Engineer: The target is an FAD-dependent oxidoreductase domain-containing protein from Pentapetalae, and the binder is a 74-residue minibinder.
Target sequence: MGSSGELWFDVIVVGGGIMGSCTAYETSKRGYSTLLLEQFDLLHNRGSSHGESRTLRVTYPEHYYPSLVIESSRLWDQAQAEIGYRVLYPTTQLDIGPSDDLSLQAVLSSCLSNSVGCRILDPLQLEQEFFGRVVIPEGWIGVVSEGAAVIKPTKAVAMFQALALRHGAVLRDNMQVSQRYS
Starting binder, the first baseline: MDENEKDVVKLSAESLKVFESMDEEDKKLFKKIIGNFNIIDDDDDDDDDDDESVIIRILFNGKFIELLLKYKKK

A model of the two together, with the target as the first chain:
């Protein structure tokens, strides 16, 4: 793209949330001319009901999720290194429930099959480790794991949009996607 | 009423809906587990970098609730 009077985009991304902004960053970084369209202001946050996670977990019942999370973490590290600040903060994860709860047992099994380190705590150990903040009934356990993280969503969106702009992406906000005329 | 500074517990809108739908016995158990926390909506990005965080997922009776516990360790 370089000719005046003609706009050409290899990729058009609709939606400026975390996923859309990350996509615009990746396509522009790879050399594709990229346009990002957002119905609202580019740095808006329209609530938590959009389905985007504020947490990045490593303990799932499904055995394949931890390897996908590890690969995603490396991609987050690349973006944070390029922008020069963090938006993803490593955080301990604690799963608690009755020792025989099927979902909790699946979490433990997933940790073992994916080599995700985790520790099983009884009620006393859990109370000690979290300074009296988490008190569970007898017959319950806690599973502590590392490698999870908390995402600061507004900051993450801003990071990806800034990075997309650095790589030549064009960002347009306040666009009504359903509007059409000729 | 406890005059001590309470830690902050953040729940997603989804987790808050699950909590509000629990019967009173389950709500009492949940509050007993998390203690005297201040529960707030988890859509605030203004976090103190000095705060410690733990992602807590409580699983029982085919339900789960995820919350973020924020506290000062020191």
């Amino acid at each position: 793209m370089g000719s005046s009077g003609e706009l050409w985009f290899d990729v058009i991304v609709v939606g400026g949330g975390i996923m859309g902004s990350c996509t615009a960053y990746e396509t522009s970084k790879r050399g594709y001319s990229t346009l990002l369209l957002e119905q609202f202001d580019l740095l808006h946050n329209r609530g938590s009901s959009h389905g985007e996670s504020r947490t990045l977990r490593v303990t799932y019942p499904e055995h394949y999720y931890p390897s996908l999370v590890i690969e995603s973490s490396r991609l987050w590290d690349q973006a944070q290194a390029e922008i020069g600040y963090r938006v993803l903060y490593p955080t301990t994860q604690l799963d608690i429930g009755p020792s025989d709860d099927l979902s909790l047992q699946a979490v433990l099994s997933s940790c073992l099959s994916n080599s995700v380190g985790c520790r099983i705590l009884d009620p006393l150990q859990l109370e000690q480790e979290f300074f009296g903040r988490v008190v569970i009934p007898e017959g319950w356990i806690g599973v502590v794991s590392e490698g999870a993280a908390v995402i600061k969503p507004t900051k993450a969106v801003a990071m990806f949009q800034a990075l997309a702009l650095r790589h030549g992406a064009v960002l347009r906000d306040n666009m009504q996607v359903s509007q059409r005329y000729s | 009423m406890d005059e001590n500074e309470k830690d902050v517990v953040k729940l997603s809108a989804e987790s808050l809906k699950v909590f509000e739908s629990m019967d009173e016995e389950d709500k009492k158990l949940f509050k007993k587990i998390i203690g005297n926390f201040n529960i707030i909506d988890d859509d605030d990005d203004d976090d103190d970098d000095d705060d410690e965080s733990v992602i807590i997922r409580i699983l029982f009776n085919g339900k789960f609730i995820e919350l973020l516990l924020k506290y000062k360790k020191k």
All structures and shifts in binding discussed here are computed by a structure prediction model; none is measured in a lab. The first candidate carries Ala13His, Ile33Tyr, Ile56Lys and Lys73Tyr. How does it fare?

Analyst: It is much less likely to bind, by the model, so the baseline stays. In the baseline, the binder's Ile56 sits on a strand against the target's Leu94 and Ile96, and Ile33, on a helix, rests on Pro137 and Trp140. The candidate gets no trustworthy placement, so its new contacts can't be read. A likely contributor is Lys56, which puts a charge where the target offers greasy side chains, but the four substitutions are not separated.

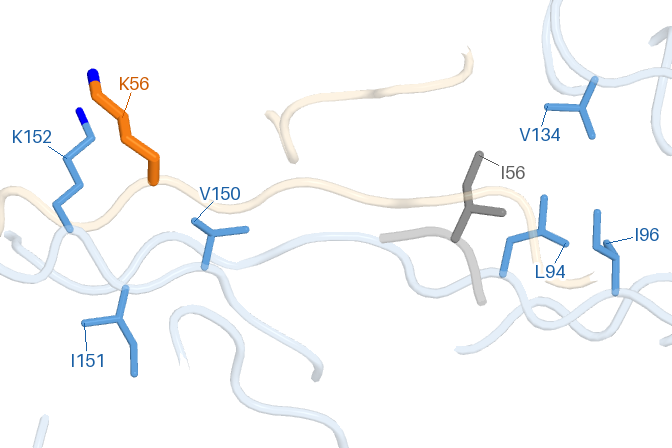
Ile56Lys near the target's Leu94 and Ile96, with the old side chain gray, the new one orange and the target blue; the variant is laid onto the earlier design's pose. Each close-up shows one of several predicted models, with close polar atoms joined by dashes; the text counts only contacts that most of the models share.

Engineer: Next, Asp45Tyr, Ile58Trp and Lys72Trp on the same baseline?

Analyst: By the model, this one is also much less likely to bind, and it is dropped. Asp45, in a loop, hydrogen-bonds to the target's Thr154 and lies against Lys152. Ile58, on the first strand, covers Ile96 and Trp140, while Lys72 makes little contact. Again the model finds no dependable pose. Trp58 may simply be too large for the space Ile58 fills, though losing Asp45 could matter as much.

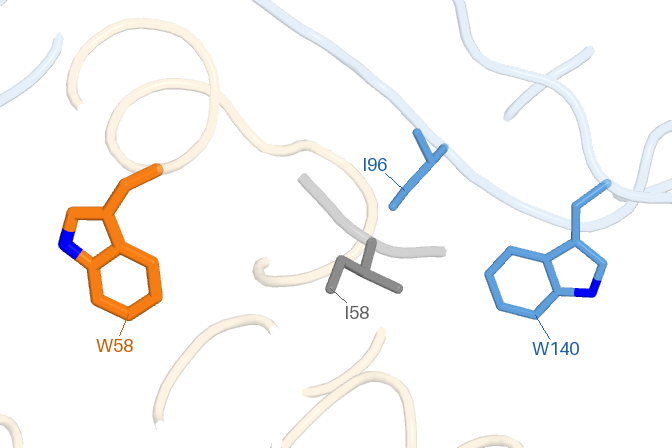
Ile58Trp beside the target's Ile96 and Trp140, with the variant laid onto the earlier design's pose.

Engineer: What about Asp47Phe, Arg57Lys and Tyr71Gly?

Analyst: The model sees no real change in the likelihood of binding, and the baseline is kept. Arg57 of the binder forms a salt bridge with the target's Asp95 and hydrogen bonds to Thr59. Lys57 loses both, keeping only the strand's backbone pairing with Leu94 and Ile96. Gly71 gives up most of Tyr71's contact with Arg133. Meanwhile Phe47, in a loop, gains contact with Thr154 and Lys155, which may offset those losses.

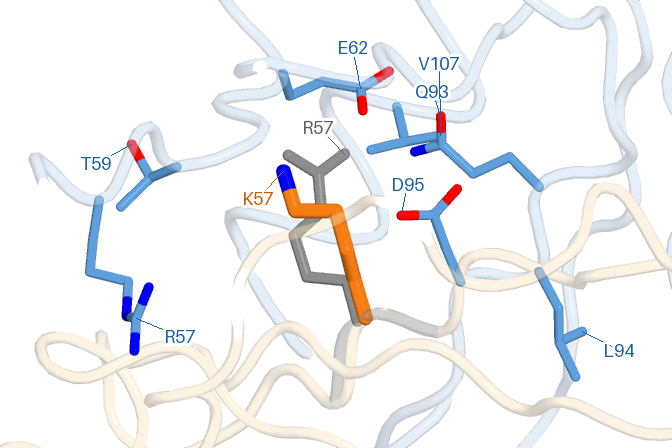
Arg57Lys near the target's Asp95, Thr59 and Arg57.

Engineer: Now Asn38Asp, Ser53Val, Ile55Pro and Ile56Val together?

Analyst: This candidate is more likely to bind, by the model, and all four substitutions carry forward as the new baseline. Three fall on the first strand. Val53 now rests on the target's Val150, where Ser53 made only slight contact. Pro55 keeps Thr55, Thr91 and Val150 but loses a backbone hydrogen bond to Thr92, and Val56 still covers Leu94 and Ile96. Asp38, in a loop, comes just within reach of Arg133. The added greasy contact at Val53 is a plausible source of the gain, but nothing isolates it.

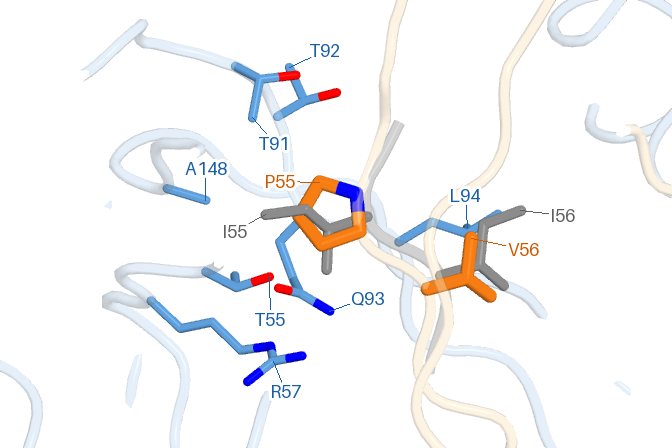
Ile55Pro and Ile56Val along the target strand, near Thr91, Gln93 and Leu94.

Engineer: On that new baseline, Val54Ala, Leu59Glu, Tyr71His and Lys73Ile?

Analyst: It becomes much less likely to bind, by the model, and the binder settles in a different pose. The baseline stands. Leu59, on the first strand, lies against the target's Asp95; Glu59 stays there, now as a second negative charge, and that repulsion probably hurts. Ala54 also loses Val54's contact with Phe130, and His71 no longer reaches Phe131, so the blame may be shared.

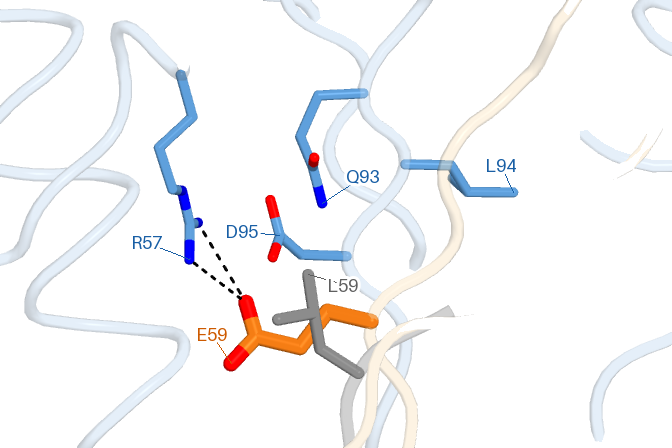
Leu59Glu near the target's Asp95 and Leu94, with the old binder laid onto the new pose.

Engineer: And Leu68Lys, Lys73Asp and Lys74Arg, all toward the end of the chain?

Analyst: Less likely to bind, by the model, so none is kept. Leu68, on the second strand, packs against the target's Arg54, while Lys68 only grazes Arg54, Thr55 and Val150. Two positive charges side by side are a reasonable explanation. Positions 73 and 74 have little contact before or after. Elsewhere, Tyr71 loses Phe130, although Asp7 recovers a salt bridge with Arg133.

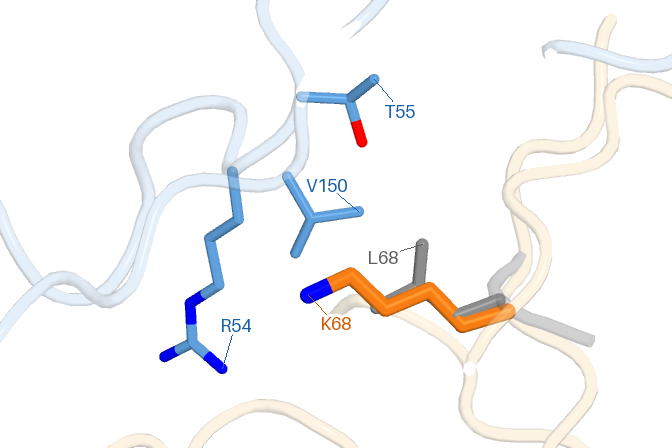
Leu68Lys beside the target's Arg54, Thr55 and Val150.

Engineer: Phe37Met, Pro55Ile and Leu59Phe?

Analyst: The model calls this one level with the baseline, which therefore remains. Ile55 regains the backbone pairing with the target's Thr92 that Pro55 lacks, and touches Gln93 as well. Phe59 keeps Asp95 and adds Asp101, Ser103 and Leu104. Against that, Met37, in a loop, holds Arg133 and Val134 more loosely than Phe37 does. Gains and losses may cancel, and more contacts do not bring a better prediction here.

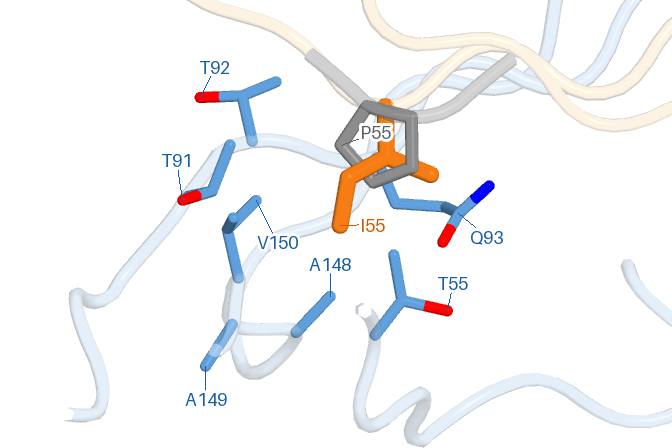
Pro55Ile near the target's Thr91, Thr92, Gln93 and Val150.

Engineer: Then Asn36Gln, Pro55Trp and Phe60Tyr?

Analyst: That makes binding less likely, by the model, and the baseline holds. Trp55 trades the target's Thr55, Thr91 and Val150 for Val58 and Gln93, even as it regains the backbone pairing with Thr92. Its bulk probably suits this strand position poorly. Gln36, on a helix, shifts from Arg133 to Val135, and Tyr60 keeps Phe60's contacts with Pro98 and Trp140, so the contacts give little reason to suspect position 60.

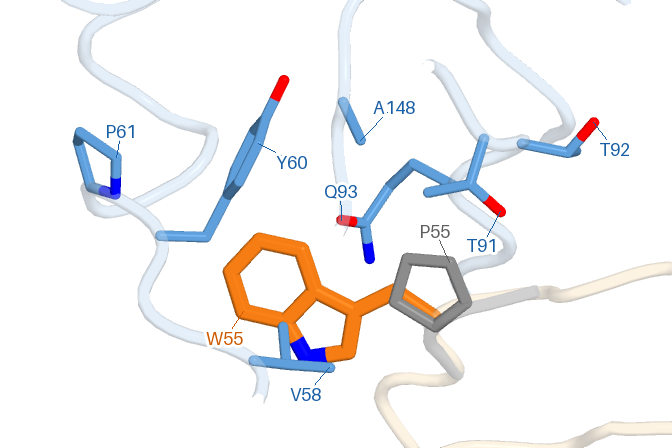
Pro55Trp near the target's Val58, Gln93 and Thr91.

Engineer: Asp41Arg, Arg57Lys, Lys72Gln and Lys73Gln?

Analyst: Much less likely to bind, by the model; the baseline is unchanged. No reliable pose emerges, so only the old contacts are informative. Asp41, in a loop, lies near the target's Arg54, and Arg57 pairs with Asp95. Arg41 would set like charges facing each other at Arg54, a probable problem. Arg57Lys also appears in an earlier candidate that holds level, so it is not an obvious sole cause.

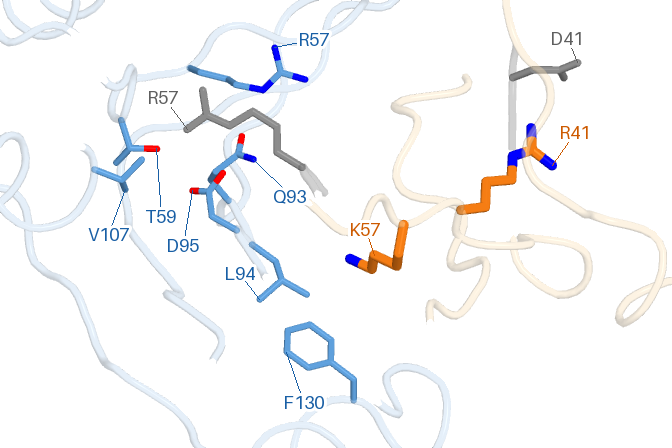
Arg57Lys and Asp41Arg, with the target's Asp95, Thr59 and Phe130 among the residues drawn; the variant is laid onto the earlier design's pose.

Engineer: How about Leu29Met, Asp42Glu, Leu59His and Glu66Trp?

Analyst: Binding is neither more nor less likely, by the model, and the baseline stays in place. His59 replaces greasy contact with hydrogen bonds to the target's Asp95 and Ser103 and to the backbone of Leu104. On the second strand, Trp66 gives up Glu66's salt bridge with Arg57 but still packs on it and on Gln93. Met29, on a helix, keeps Pro137 and adds Trp140, and Glu42 stays at the edge of Arg54. The new polar contacts may balance the lost salt bridge.

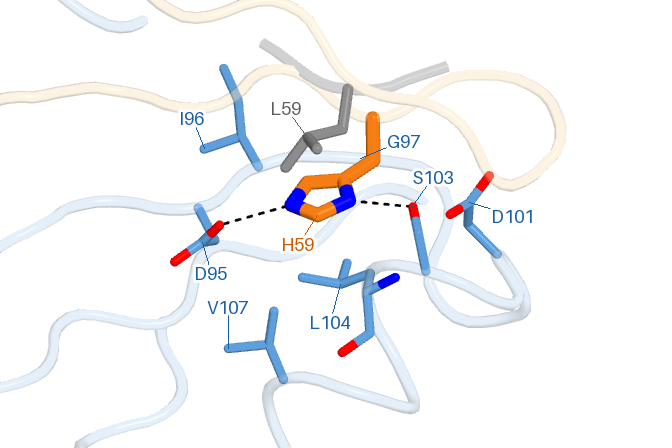
Leu59His near the target's Asp95, Ser103 and Leu104.

Engineer: Val54Ser, Val56Ile, Glu66Tyr and Leu69Trp?

Analyst: The candidate is much less likely to bind, by the model, and is set aside. Ser54 loses Val54's contact with the target's Phe130. Ile56 keeps Leu94 but not Ile96, and Tyr66 leaves Arg57 for Glu52. Trp69, on the second strand, does gain Phe130, Phe131 and Arg133, yet Tyr71 loses Phe130. Replacing greasy Val54 with small, polar Ser is one plausible cost among several.

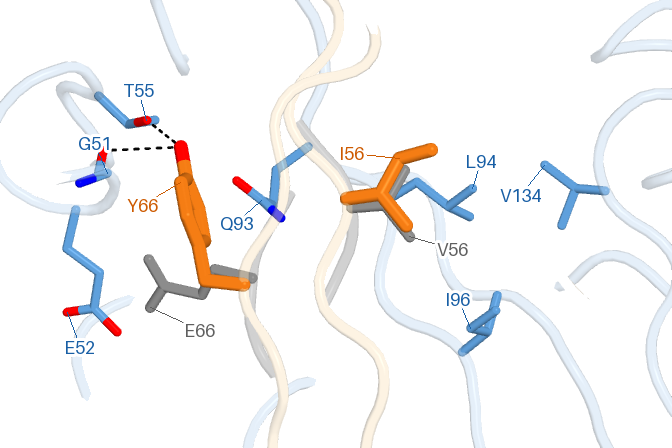
Glu66Tyr and Val56Ile near the target's Glu52, Leu94 and Ile96.

Engineer: Arg57Tyr, Glu66Leu and Lys73Ile?

Analyst: Less likely to bind, by the model, so the baseline survives. Tyr57 keeps the backbone pairing with the target's Leu94 and Ile96 and still touches Asp95, but the salt bridge is gone. Leu66 likewise ends the one between Glu66 and the target's Arg57, turning to Glu52 and Thr55 instead. Losing two opposite-charge pairs at once probably explains much of the drop, without showing which counts more.

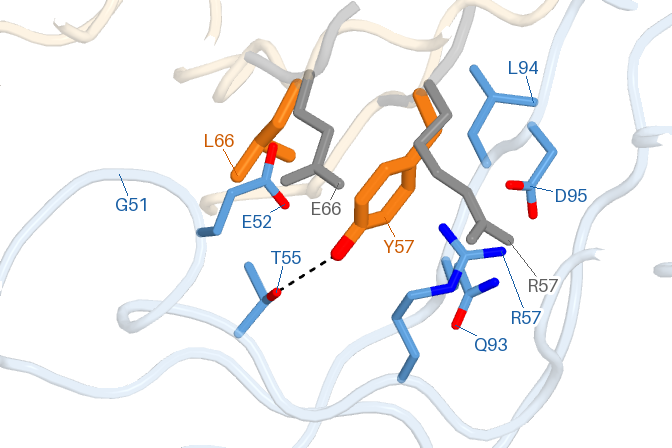
Arg57Tyr and Glu66Leu near the target's Asp95, Arg57 and Glu52.

Engineer: Ile33Val, Glu66Asp and Tyr71Ile?

Analyst: No shift in the likelihood of binding, by the model, and the baseline remains. Val33 still rests on the target's Pro137 and Trp140, and Asp66 keeps the salt bridge with Arg57. Ile71 holds Phe130 and Phe131 and adds Arg133. Each replacement keeps a greasy contact greasy or a negative charge negative, which fits the flat result.

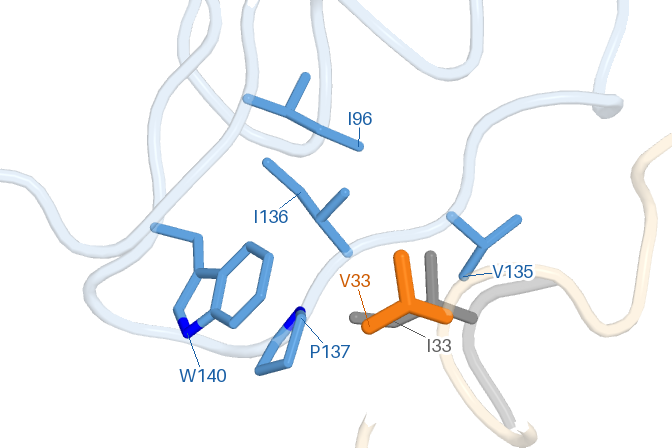
Ile33Val against the target's Pro137 and Trp140.

Engineer: Asp38Asn, Arg57Ile and Leu59Thr?

Analyst: Much less likely to bind, by the model, and nothing carries over. The pose can't be trusted, so the new contacts stay unknown. In the baseline, Arg57 pairs with the target's Asp95, Leu59 lies against that same Asp95, and Asp38 sits near Arg133. Ile57 cannot supply the positive charge that Asp95 attracts, which is a likely factor, but the three changes are not told apart.

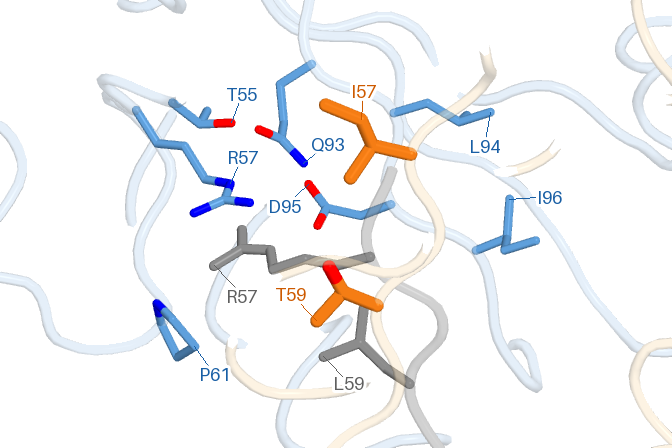
Arg57Ile and Leu59Thr near the target's Asp95 and Ile96, with the variant laid onto the earlier design's pose.

Engineer: Asp2Ser, Lys28Glu, Leu29Ile and Lys74Gln?

Analyst: The prediction stays flat, and so does the baseline. Positions 2 and 28 have no lasting contact with the target before or after. Ile29 moves from Pro137 to Trp140, and Gln74, near the chain's end, picks up Phe131. Most of this lies at the margin of the interface, which probably explains why so little changes.

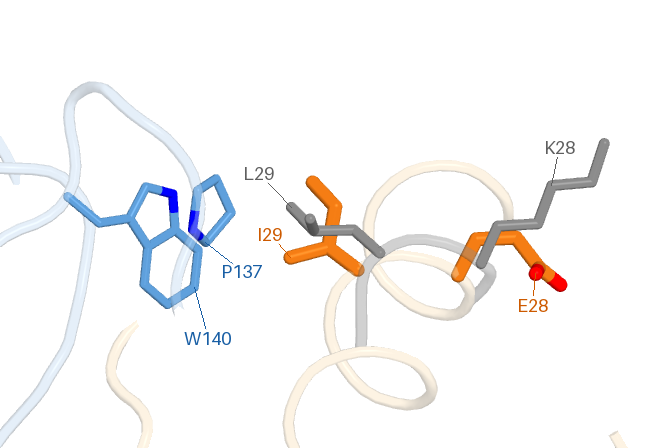
Leu29Ile and Lys28Glu near the target's Pro137 and Trp140.

Engineer: Leu59Ser, Glu66Thr and Lys74Gln?

Analyst: Once more, binding is about as likely as before, by the model, and the baseline is retained. Ser59 keeps its backbone pairing with the target's Ile96 but no longer packs on Asp95. Thr66 loses the salt bridge with Arg57, and the binder's unchanged Arg57 loses its own with Asp95. Gln74 gains Phe131. The contacts don't explain why losing both salt bridges costs so little.

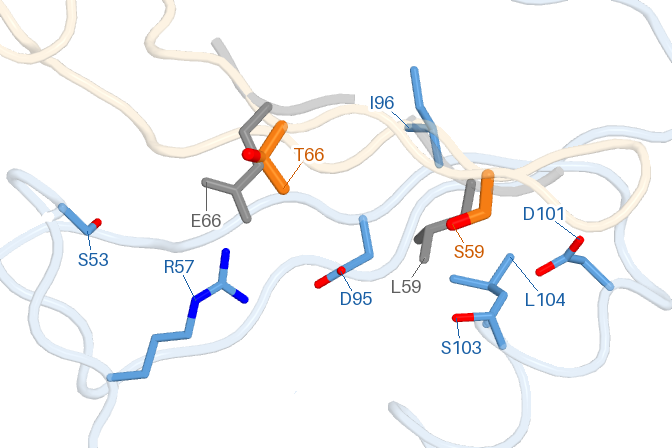
Leu59Ser and Glu66Thr near the target's Asp95, Ile96 and Arg57.

Engineer: Asp42Glu, Asp47Trp and Leu59Thr?

Analyst: This one is more likely to bind, by the model, and its three substitutions join the baseline. Asp47 has no steady contact in its loop, whereas Trp47 packs on the target's Tyr89, Val150 and Lys152. Glu42 now lies firmly against Arg54, and Thr59 swaps Asp95 for a hydrogen bond to Asp101. Ile33 loses Pro137 and Phe60 loses Pro98. The broad aromatic surface of Trp47 is a likely contributor, though the three arrive together.

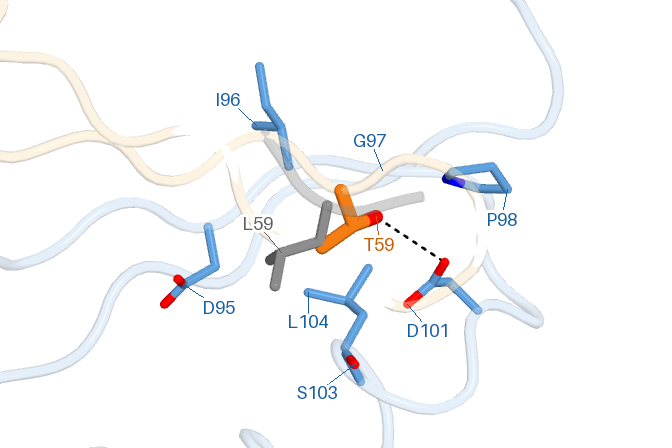
Leu59Thr near the target's Asp95, Asp101 and Ser103.

Engineer: Where does that leave the design?

Analyst: That candidate is the overall best, and much more likely to bind than the starting design, by the model. It carries Asn38Asp, Asp42Glu, Asp47Trp, Ser53Val, Ile55Pro, Ile56Val and Leu59Thr.
Final binder: MDENEKDVVKLSAESLKVFESMDEEDKKLFKKIIGNFDIIDEDDDDWDDDDEVVPVRITFNGKFIELLLKYKKK

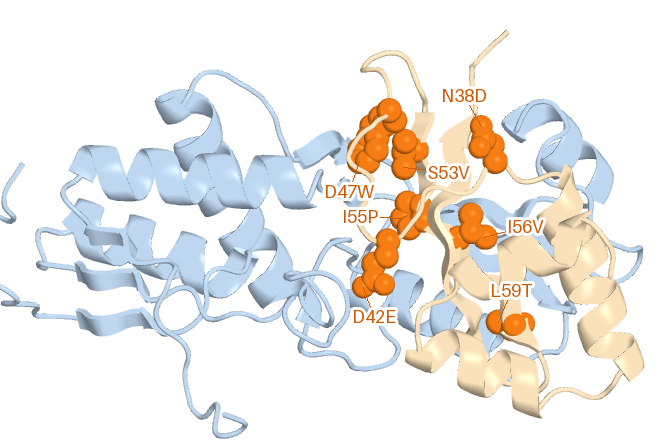
The whole final complex, with the target pale blue, the binder pale orange and the side chains that differ from the start shown as orange spheres.

Engineer: So what does this target want from a binder?

Analyst: The predictions favor a first strand, positions 53 to 60, that pairs along the target's Leu94 and Ile96. Positions 54, 56 and 58 want compact greasy side chains: Val54 for Phe130, Val or Ile at 56, and Ile58 for Ile96 and Trp140. Ala or Ser at 54, Lys at 56 and Trp at 58 appear only in candidates that fall far behind, always in company. Position 55 accepts Pro or Ile, while Trp is doubtful.

Arg is the safest choice at 57, facing Asp95. Lys there has a mixed record, and Tyr and Ile occur only in losing groups. Position 59 tolerates Leu, Phe, His or Ser, and Thr is in the best design, although Thr also appears in one poor group. Glu is best avoided so close to Asp95.

In the loop, the predictions favor Trp47 over Tyr89, Val150 and Lys152, with Asp45 at Thr154 and acidic residues at 41 and 42 near Arg54. Arg at 41 is a risk. On the second strand, Leu68 suits Arg54 better than Lys seems to, and Glu66 can pair with Arg57, though Asp, Trp and Thr are also tolerated there. On the helix, Ile or Val at 33 and Leu, Met or Ile at 29 serve Pro137 and Trp140.

Above all, match charge with opposite charge and keep the greasy strand positions greasy. Because the substitutions are always tested in groups, each of these preferences is a lead to test singly, not a settled rule.